# Fitting a nanobody to a methyltransferase surface

A surface of interleaved acidic and basic side chains is an awkward place to bind: a charge that pairs with one neighbor may repel the next, and burying either costs favorable contact with water. This was the problem at a largely helical site on the target, a methyltransferase type 11 domain-containing protein.

Target sequence: MKRILDVCCGSKMFYFNKNNPLVHFNDIRKLEEPLCDGRMLKIDPDTQWDFRHLPVPDNTYDMVVFDPPHLVKVGDNSWLAKKYGKLPPEWKPYLKQGFDECMRVLKPYGTLVFKWNETDIKQKELFEVLDTIPIFGDKGRGNKTYWFVFMKESEKE

Starting nanobody (VHH): QVQLQESGGGLVQAGGSLRLSCKASGIRVSDSDVTWYRQAPGKERELVALITPKSSTFTVDSVKGRFTISRDNVQNTVYLEMNNLKPEDTAVYYCNARTLSTYRLYWGQGTQVTVSS

Co-folded model of the target and the binder:
């Protein structure tokens, strides 16, 4: 049984083992295209689900990895948009819905690992859209790429 | 059990106004993201407006300035005020709610809005 869902796995660049049996790799994209530097971009997920509508029961995974598109200000056909994806004009509800679906499919006290890049959208604005803040992660250093960690909390205490 | 009941739809002349209501039971709208969607015949369902528990709102560009989403926590109801209605606003309007305690998503049954030219 797969215990981890990666909803926007891309080329799986952050995985030391791209065939890790614990991970269900998802991405709405499936493609193989050359990048401008000659490398081949291959996105070959196990499933092509829209992360805003995951066909997965509540409380299924121990961990969810969420590395959504983070670019708004690039051309649709640019190599950056191809590599990282581009957010739609309605990016605020798009990201919020995706985040909430990731939280829905997490088990109680499950961990959401959120990768973000502040090229177009700063973390302050992101957290306002998500209407929550992470438990920990990279704070405001001006670095381009950050990792944030959230936990699905139980209401009961 | 959780229920969302839309009301306030109907037939209206272009330029007119309607106020849709989404009354919830079994959950609190104050603890939920509540979204209005619409679906015209032969088209995919599209987001129209969203309100969060902290009263942050989003409205899509096509209806911005004409539609306003709001919430009444005492009545446990979310509203969509639609002004300057156009024939292209004709659709079935649905509300949904996602409780932030469980992240479960609940849908209403929809209410028809028809705008005549």
């Amino acid at each position: 049984m797969k215990r981890i869902l990666d909803v926007c796995c891309g080329s799986k660049m952050f995985y030391f083992n791209k065939n890790n049996p614990l991970v269900h790799f998802n991405d709405i994209r499936k493609l193989e295209e050359p990048l401008c530097d000659g490398r081949m971009l291959k996105i070959d997920p196990d499933t092509q689900w829209d992360f805003r509508h995951l066909p997965v029961p509540d409380n299924t995974y121990d961990m969810v990895v969420f590395d959504p598109p983070h670019l708004v200000k690039v051309g649709d056909n640019s190599w950056l948009a191809k590599k990282y994806g581009k957010l739609p004009p309605e990016w605020k509800p798009y990201l919020k819905q995706g985040f909430d679906e990731c939280m829905r499919v997490l088990k109680p006290y499950g961990t959401l690992v959120f990768k973000w890049n502040e090229t177009d959208i700063k973390q302050k604005e992101l957290f306002e859209v998500l209407d929550t803040i992470p438990i920990f992660g990279d704070k405001g250093r001006g670095n381009k790429t950050y990792w944030f960690v959230f936990m699905k909390e139980s209401e009961k205490e | 059990q959780v229920q969302l009941q839309e009301s306030g739809g109907g037939l209206v002349q272009a330029g007119g106004s309607l106020r849709l209501s989404c009354k919830a039971s079994g959950i609190r709208v104050s603890d939920s993201d509540v979204t209005w969607y619409r679906q015209a015949p032969g088209k995919e369902r599209e987001l129209v407006a969203l309100i969060t528990p902290k009263s942050s709102t989003f409205t899509v560009d096509s209806v911005k300035g004409r539609f306003t989403i709001s919430r009444d926590n005492v009545q446990n109801t979310v509203y969509l005020e639609m002004n300057n209605l156009k024939p292209e606003d004709t659709a079935v309007y649905y509300c949904n709610a996602r409780t932030l305690s469980t992240y479960r998503l609940y849908w209403g049954q929809g209410t028809q809005v028809t705008v005549s030219s």

All complexes were modeled, and the binding outcomes were predicted from them rather than measured. Numbering is sequential along each chain, with no antibody scheme. Target residues are labeled as such, and the rest are the binder's.

## 1. P53G, R98H, Y103R

Predicted affinity (P53G, R98H, Y103R): a large decline from the starting design, which remained the incumbent. In CDR3, R98 had formed salt bridges with target D100 and E101, while Y103 lay against target D100, M103 and R104. P53 in CDR2 had only grazed target D131. The variant could not be placed reliably, and no single mutation could be blamed.

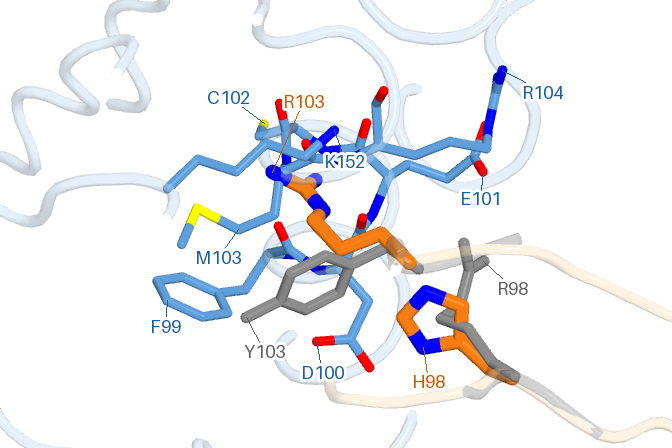
R98H and Y103R overlaid on the earlier pose near target D100, E101, M103 and R104, with old side chains gray, new ones orange and target residues blue. Each close-up shows one of several predicted models, with close polar atoms joined by dashes; the discussion ignores those that don't recur across predictions.

## 2. S32F

The S32F form was predicted to grip the target far less tightly. S32 in CDR1 had made no steady contact, so the contacts did not explain why the pose became uncertain. A bulky ring may have disturbed the loop.

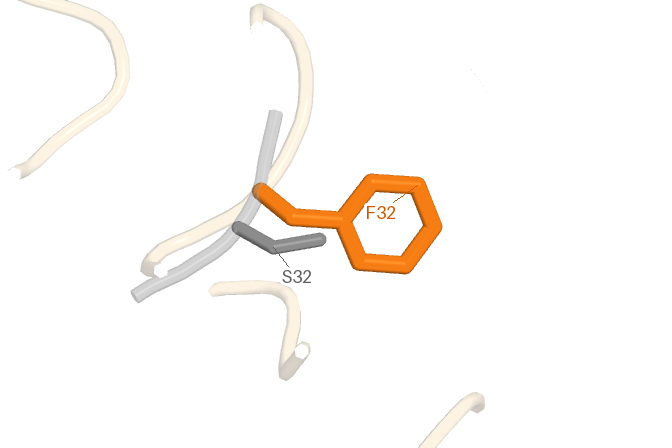
S32F, with no target residue close enough to draw.

## 3. T102I

Predicted affinity for T102I went down. The CDR3 threonine had brushed target R104 and K152, whereas isoleucine rested against target E155. A wholly nonpolar side chain may have suited these charged surroundings poorly.

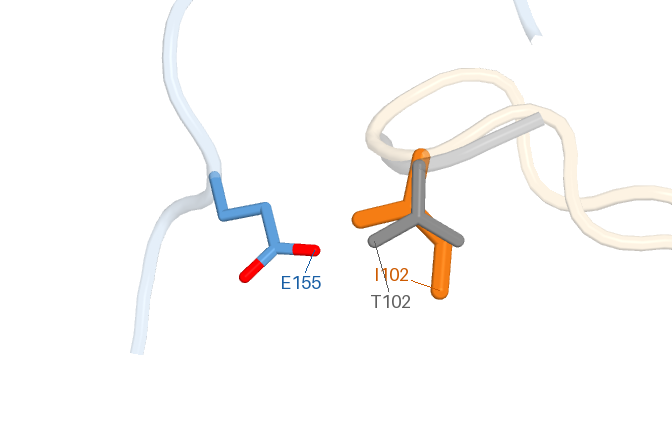
T102I beside target E155.

## 4. D33G

D33G left the predicted interaction about as strong as before and was not kept. CDR1 lost its salt bridge to target K96, but also a possible repulsion from target D100. Meanwhile, T52 and the K54 backbone gained hydrogen bonds to target D131. These changes may have balanced out.

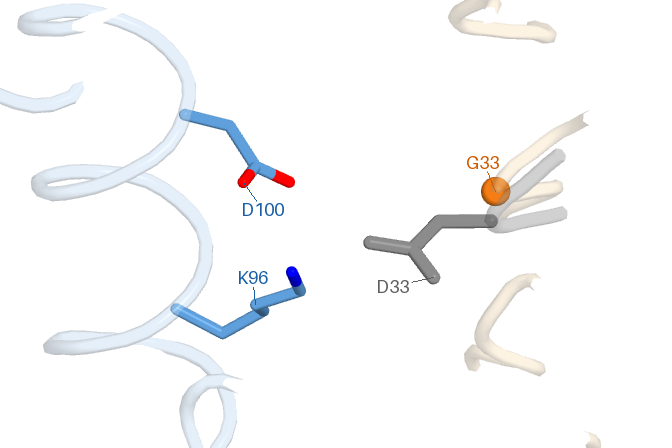
D33G with target K96 and D100.

## 5. R98T

Modeling suggested that R98T greatly loosened binding relative to the incumbent. Without the arginine that had reached target D100 and E101, no dependable pose emerged. This isolated position 98 as sensitive, perhaps because short, branched threonine could not span the gap or altered CDR3's shape.

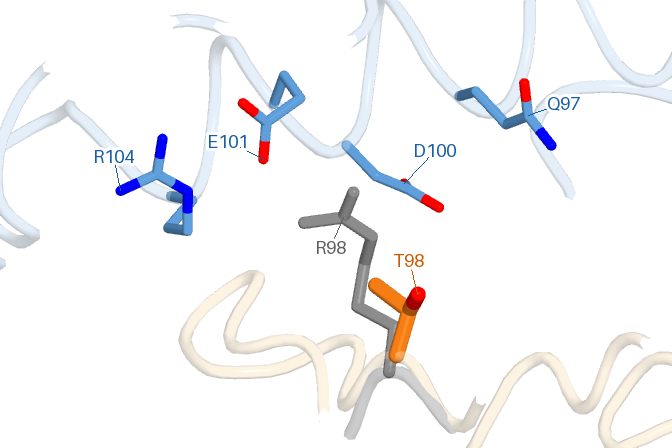
R98T overlaid on the earlier pose, with target Q97, D100, E101 and R104.

## 6. L50I, R98T, S101A

Predicted affinity (L50I, R98T, S101A): a steep decline from the incumbent. L50 in CDR2 had lightly touched target P93, and S101 in CDR3 had skimmed target E153 and E155. The binding geometry was again uncertain, so the added mutations did not rescue R98T.

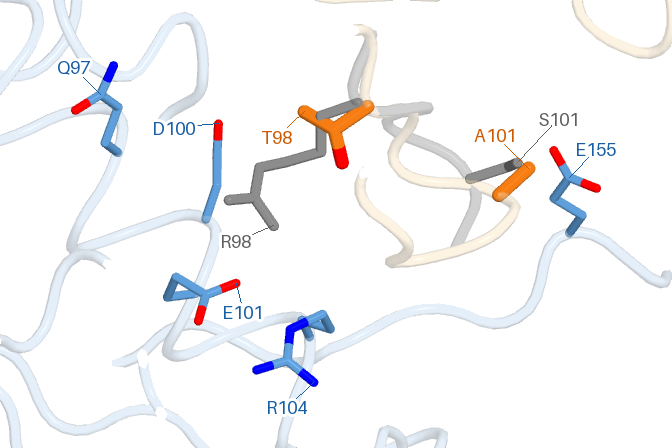
R98T and S101A overlaid on the earlier pose, with target D100, E101 and E155.

## 7. L100K

The L100K form was predicted to grip more tightly and became the incumbent. In CDR3, a leucine that grazed target K96 gave way to a positive charge near that same lysine, which alone would seem unfavorable. However, D33 and L50 now packed against target K96, so the benefit may have been indirect.

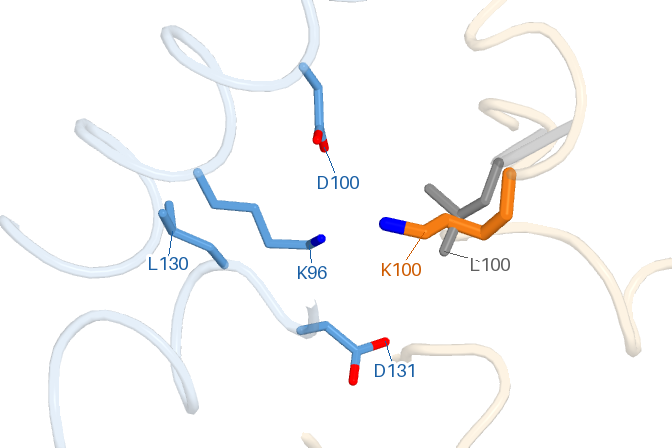
L100K among target K96, D100, L130 and D131.

## 8. T52S, F58N, R98Y

Predicted affinity for the T52S, F58N, R98Y variant fell sharply. In CDR2, T52 had brushed target K96 and F58 had rested on target P93, while R98 in CDR3 had paired with target E101. No reliable pose remained. Losing either the ring at 58 or the flexible reach at 98 could have contributed.

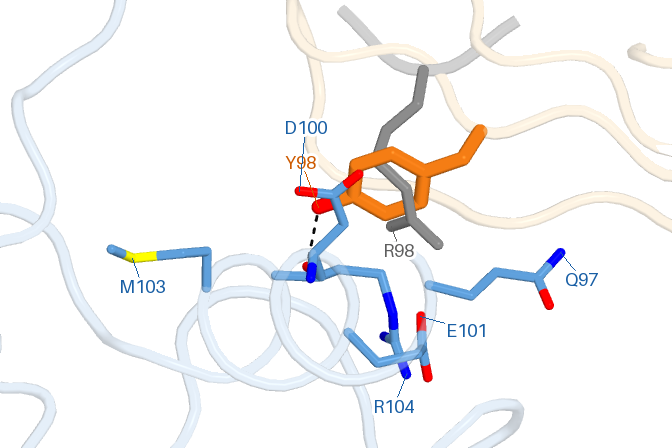
R98Y with target Q97, D100, E101 and R104.

## 9. D33W, K54R, R104Y

Together, D33W, K54R and R104Y greatly weakened the predicted interaction. Each replaced residue had formed a salt bridge: D33 with target K96, K54 with target D131, and the binder's R104 with target D58. Arginine preserved the charge at 54, making the bulky aromatics likelier causes, but the variant's placement was too uncertain to tell.

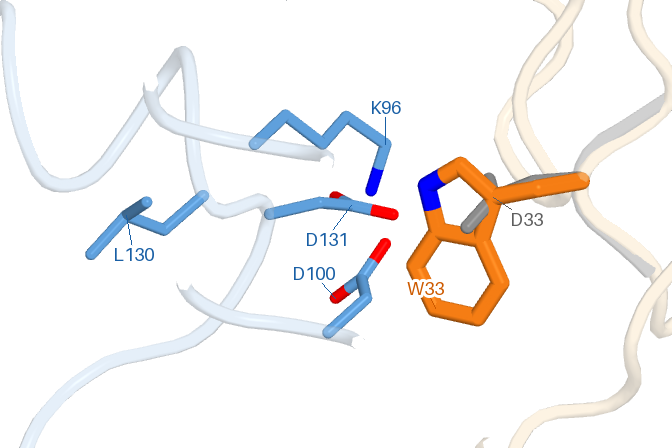
D33W overlaid on the earlier pose, with target K96, D100, L130 and D131.

## 10. R28I, L50Y, S56R

The modeled complex suggested that R28I, L50Y and S56R tightened binding, and all were carried forward. Y50 lay across target P93 as well as target K96. Where S56 had made no lasting contact, R56 packed against target E128 and formed a salt bridge with target D131. Position 28 in CDR1 stayed off the interface.

K54 traded its salt bridge to target D131 for a backbone hydrogen bond, T52 also bonded to that aspartate, and L47 lost its packing on target P93. The broad ring and the new polar network plausibly helped, although neither was isolated.

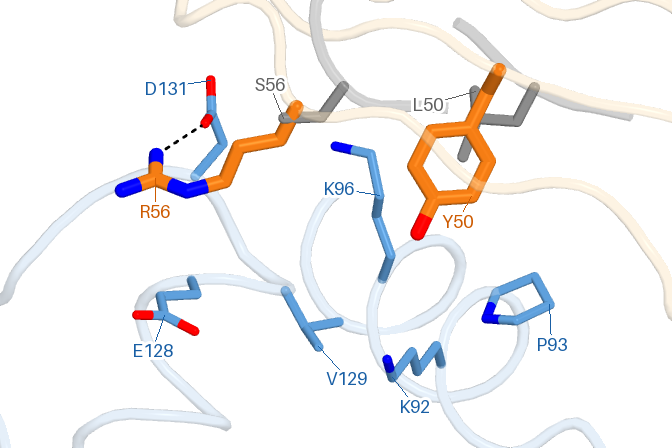
L50Y and S56R with target P93, K96, E128 and D131.

## 11. D33E, T102D, Y103Q

Predicted affinity (D33E, T102D, Y103Q): a large decline from the incumbent. D33 had paired with target K96, T102 had contacted target K152 and E155, and Y103 had covered target D100, M103 and R104. The model settled on no clear pose. Losing the ring and placing an acid near target E155 were both possible causes.

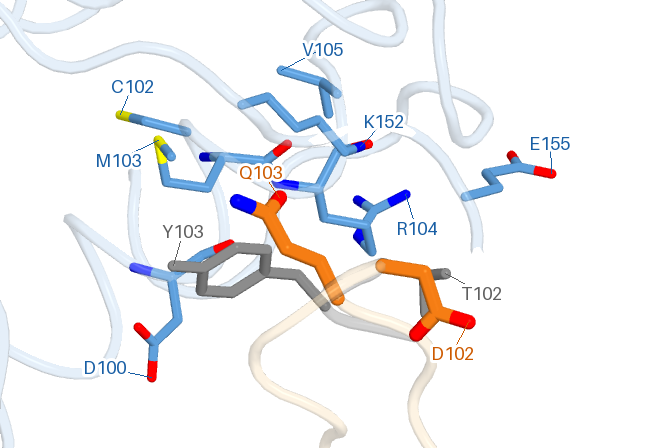
Y103Q and T102D overlaid on the earlier pose, with target M103, R104, K152 and E155.

## 12. P53L, F58Y, R104S

The P53L, F58Y, R104S form was predicted to grip about as tightly as the incumbent and was not adopted. L53 still only grazed target D131, and Y58 kept the ring's packing on target K92 and P93. In CDR3, S104 replaced the salt bridge to target D58 with a hydrogen bond. Contacts shifted elsewhere, but these positions kept their partners, which may explain the tolerance.

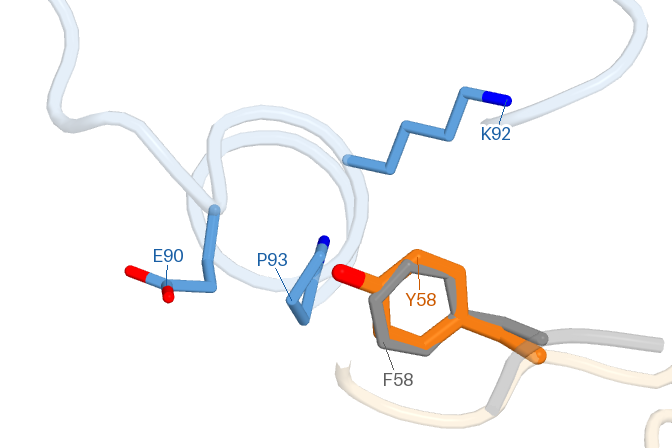
F58Y with target E90, K92 and P93.

## 13. R98Q

Predicted affinity for R98Q stayed about the same, and R98 was retained. Glutamine gave up the salt bridges to target D100 and E101 but relieved the like-charge approach to target R104. The backbone of framework D61 also gained a hydrogen bond to target E90.

A positive charge at 98 therefore appeared dispensable here. The contrast with R98T could reflect glutamine's longer reach or support from the mutations adopted since.

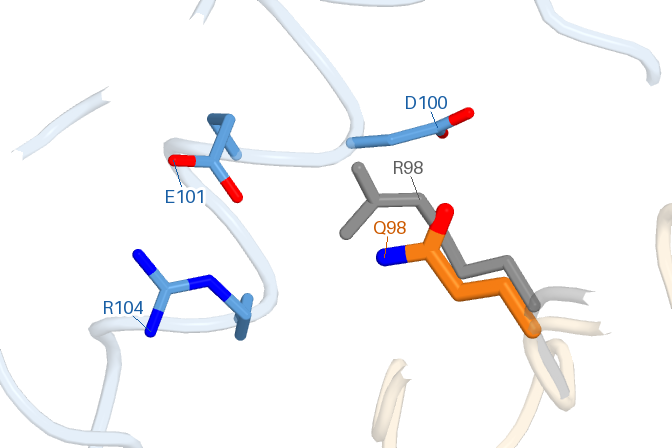
R98Q with target D100, E101 and R104.

## 14. Y50K, K54T, R56V

The combination of Y50K, K54T and R56V severely weakened the predicted interaction. K50 merely brushed target K96, and neither T54 nor V56 held a steady contact. T52 also let go of target D131. A new salt bridge from K100 to that aspartate apparently could not offset the loss of so much CDR2 contact.

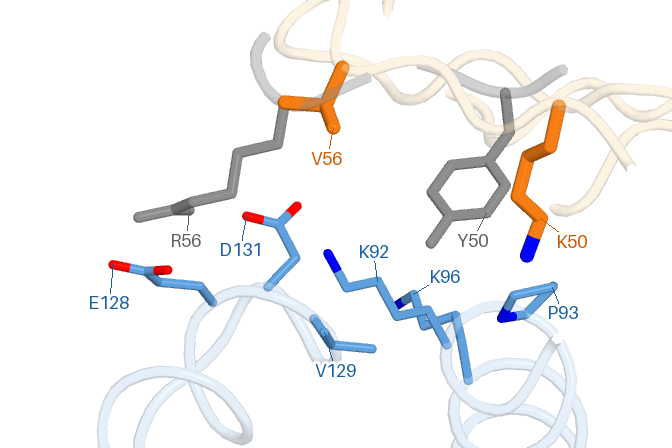
Y50K and R56V with target P93, K96, E128 and D131.

## 15. K54R

The modeled complex suggested that K54R left binding essentially unchanged, so the incumbent stood. Both residues packed against target D131 and hydrogen-bonded to it through the backbone, a role that either long side chain could presumably support.

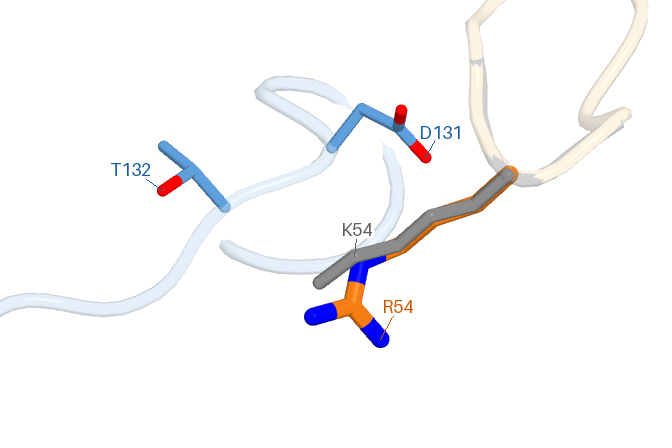
K54R beside target D131 and T132.

## 16. F58Y, T99P, L105Q

Predicted affinity (F58Y, T99P, L105Q): an improvement, making this the new incumbent. Y58 kept the packing on target K92 and P93 and added a hydrogen bond to target E90. In CDR3, P99 made no steady contact, Q105 newly grazed target E101, and R98 gained a hydrogen bond to the backbone of target D100.

Proline may have stiffened the loop in a useful shape. F58Y had also appeared in trial 12 without a net gain, so the credit belonged to the set.

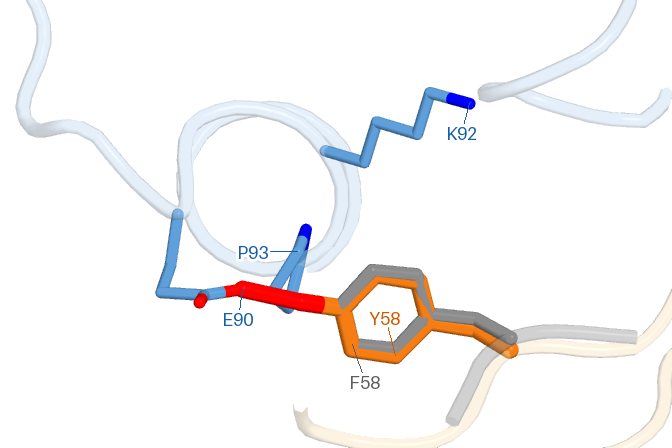
F58Y beside target E90, K92 and P93.

## 17. D33F, T52S, R98G

The D33F, T52S, R98G form was predicted to grip less tightly. F33 lay against target K96 and D131 but could form no salt bridge, and G98 lost the contacts with target D100 and E101. S52 preserved the hydrogen bond to target D131, which made the other two mutations likelier causes.

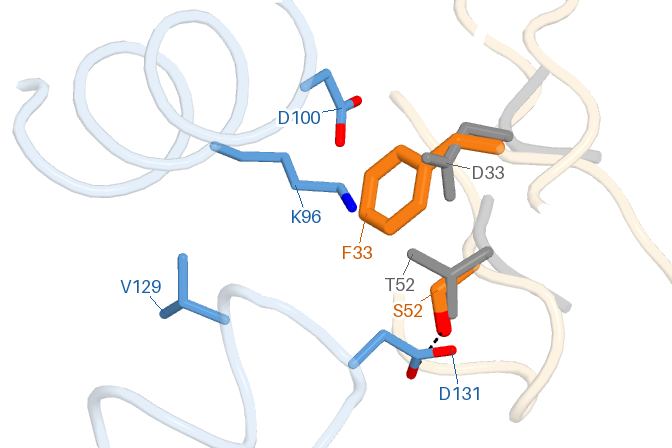
D33F and T52S with target K96, D100 and D131.

## 18. T52H, T102Y, R104D

Predicted affinity for the T52H, T102Y, R104D variant dropped steeply. T52 had bonded to target D131, T102 had leaned on target E155, and the binder's R104 had paired with target D58. With no trustworthy pose, crowding by the new rings and repulsion from the reversed charge remained conjectures.

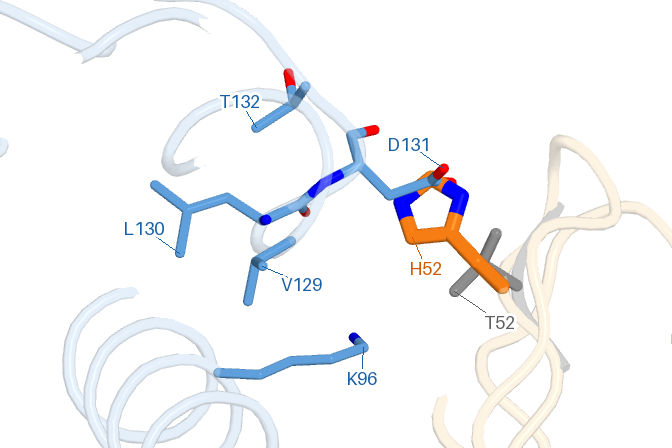
T52H overlaid on the earlier pose, with target K96, L130, D131 and T132.

## What this target wants from a binder

The best design came from trial 16 and carried R28I, L50Y, S56R, F58Y, T99P, L100K and L105Q. Its interface was modeled with confidence, and its predicted binding was far better than the starting design's.

Final sequence: QVQLQESGGGLVQAGGSLRLSCKASGIIVSDSDVTWYRQAPGKERELVAYITPKSRTYTVDSVKGRFTISRDNVQNTVYLEMNNLKPEDTAVYYCNARPKSTYRQYWGQGTQVTVSS

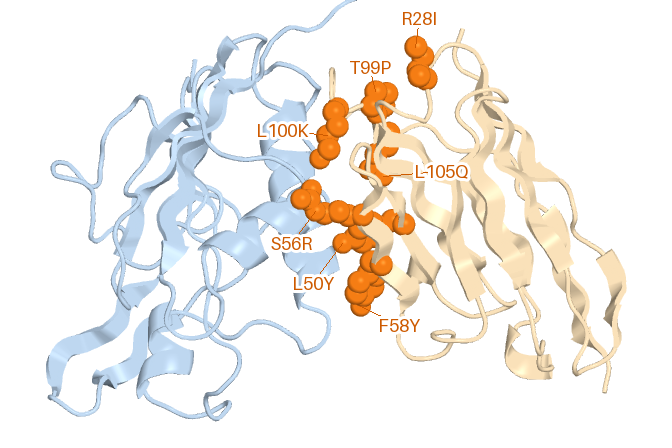
The final complex, with the target pale blue, the binder pale orange and side chains that differ from the start as orange spheres.

The predictions favored a CDR2 that combined aromatic packing with polar bonds. Tyrosines at 50 and 58 covered target K92, P93 and K96, while a small hydroxyl side chain at 52, the backbone at 54 and arginine at 56 converged on target D131. Nearby, framework Y37, which was never varied, bonded to target Q97. D33 paired with target K96, although glycine was tolerated there in the starting design.

In CDR3, the predictions favored lysine over leucine at 100, threonine over isoleucine at 102, and a long polar side chain at 98, either arginine or glutamine. The best design also kept Y103 against target M103 and its neighbors, and paired the binder's R104 with target D58, where serine's hydrogen bond appeared to serve too.

The mutations most clearly disfavored were S32F, R98T and T102I, each tested alone. Combined mutations further argued against stripping the rings from 50, 58 or 103, dismantling the contacts around target D131, or placing acids at 102 or 104 opposite the target's own.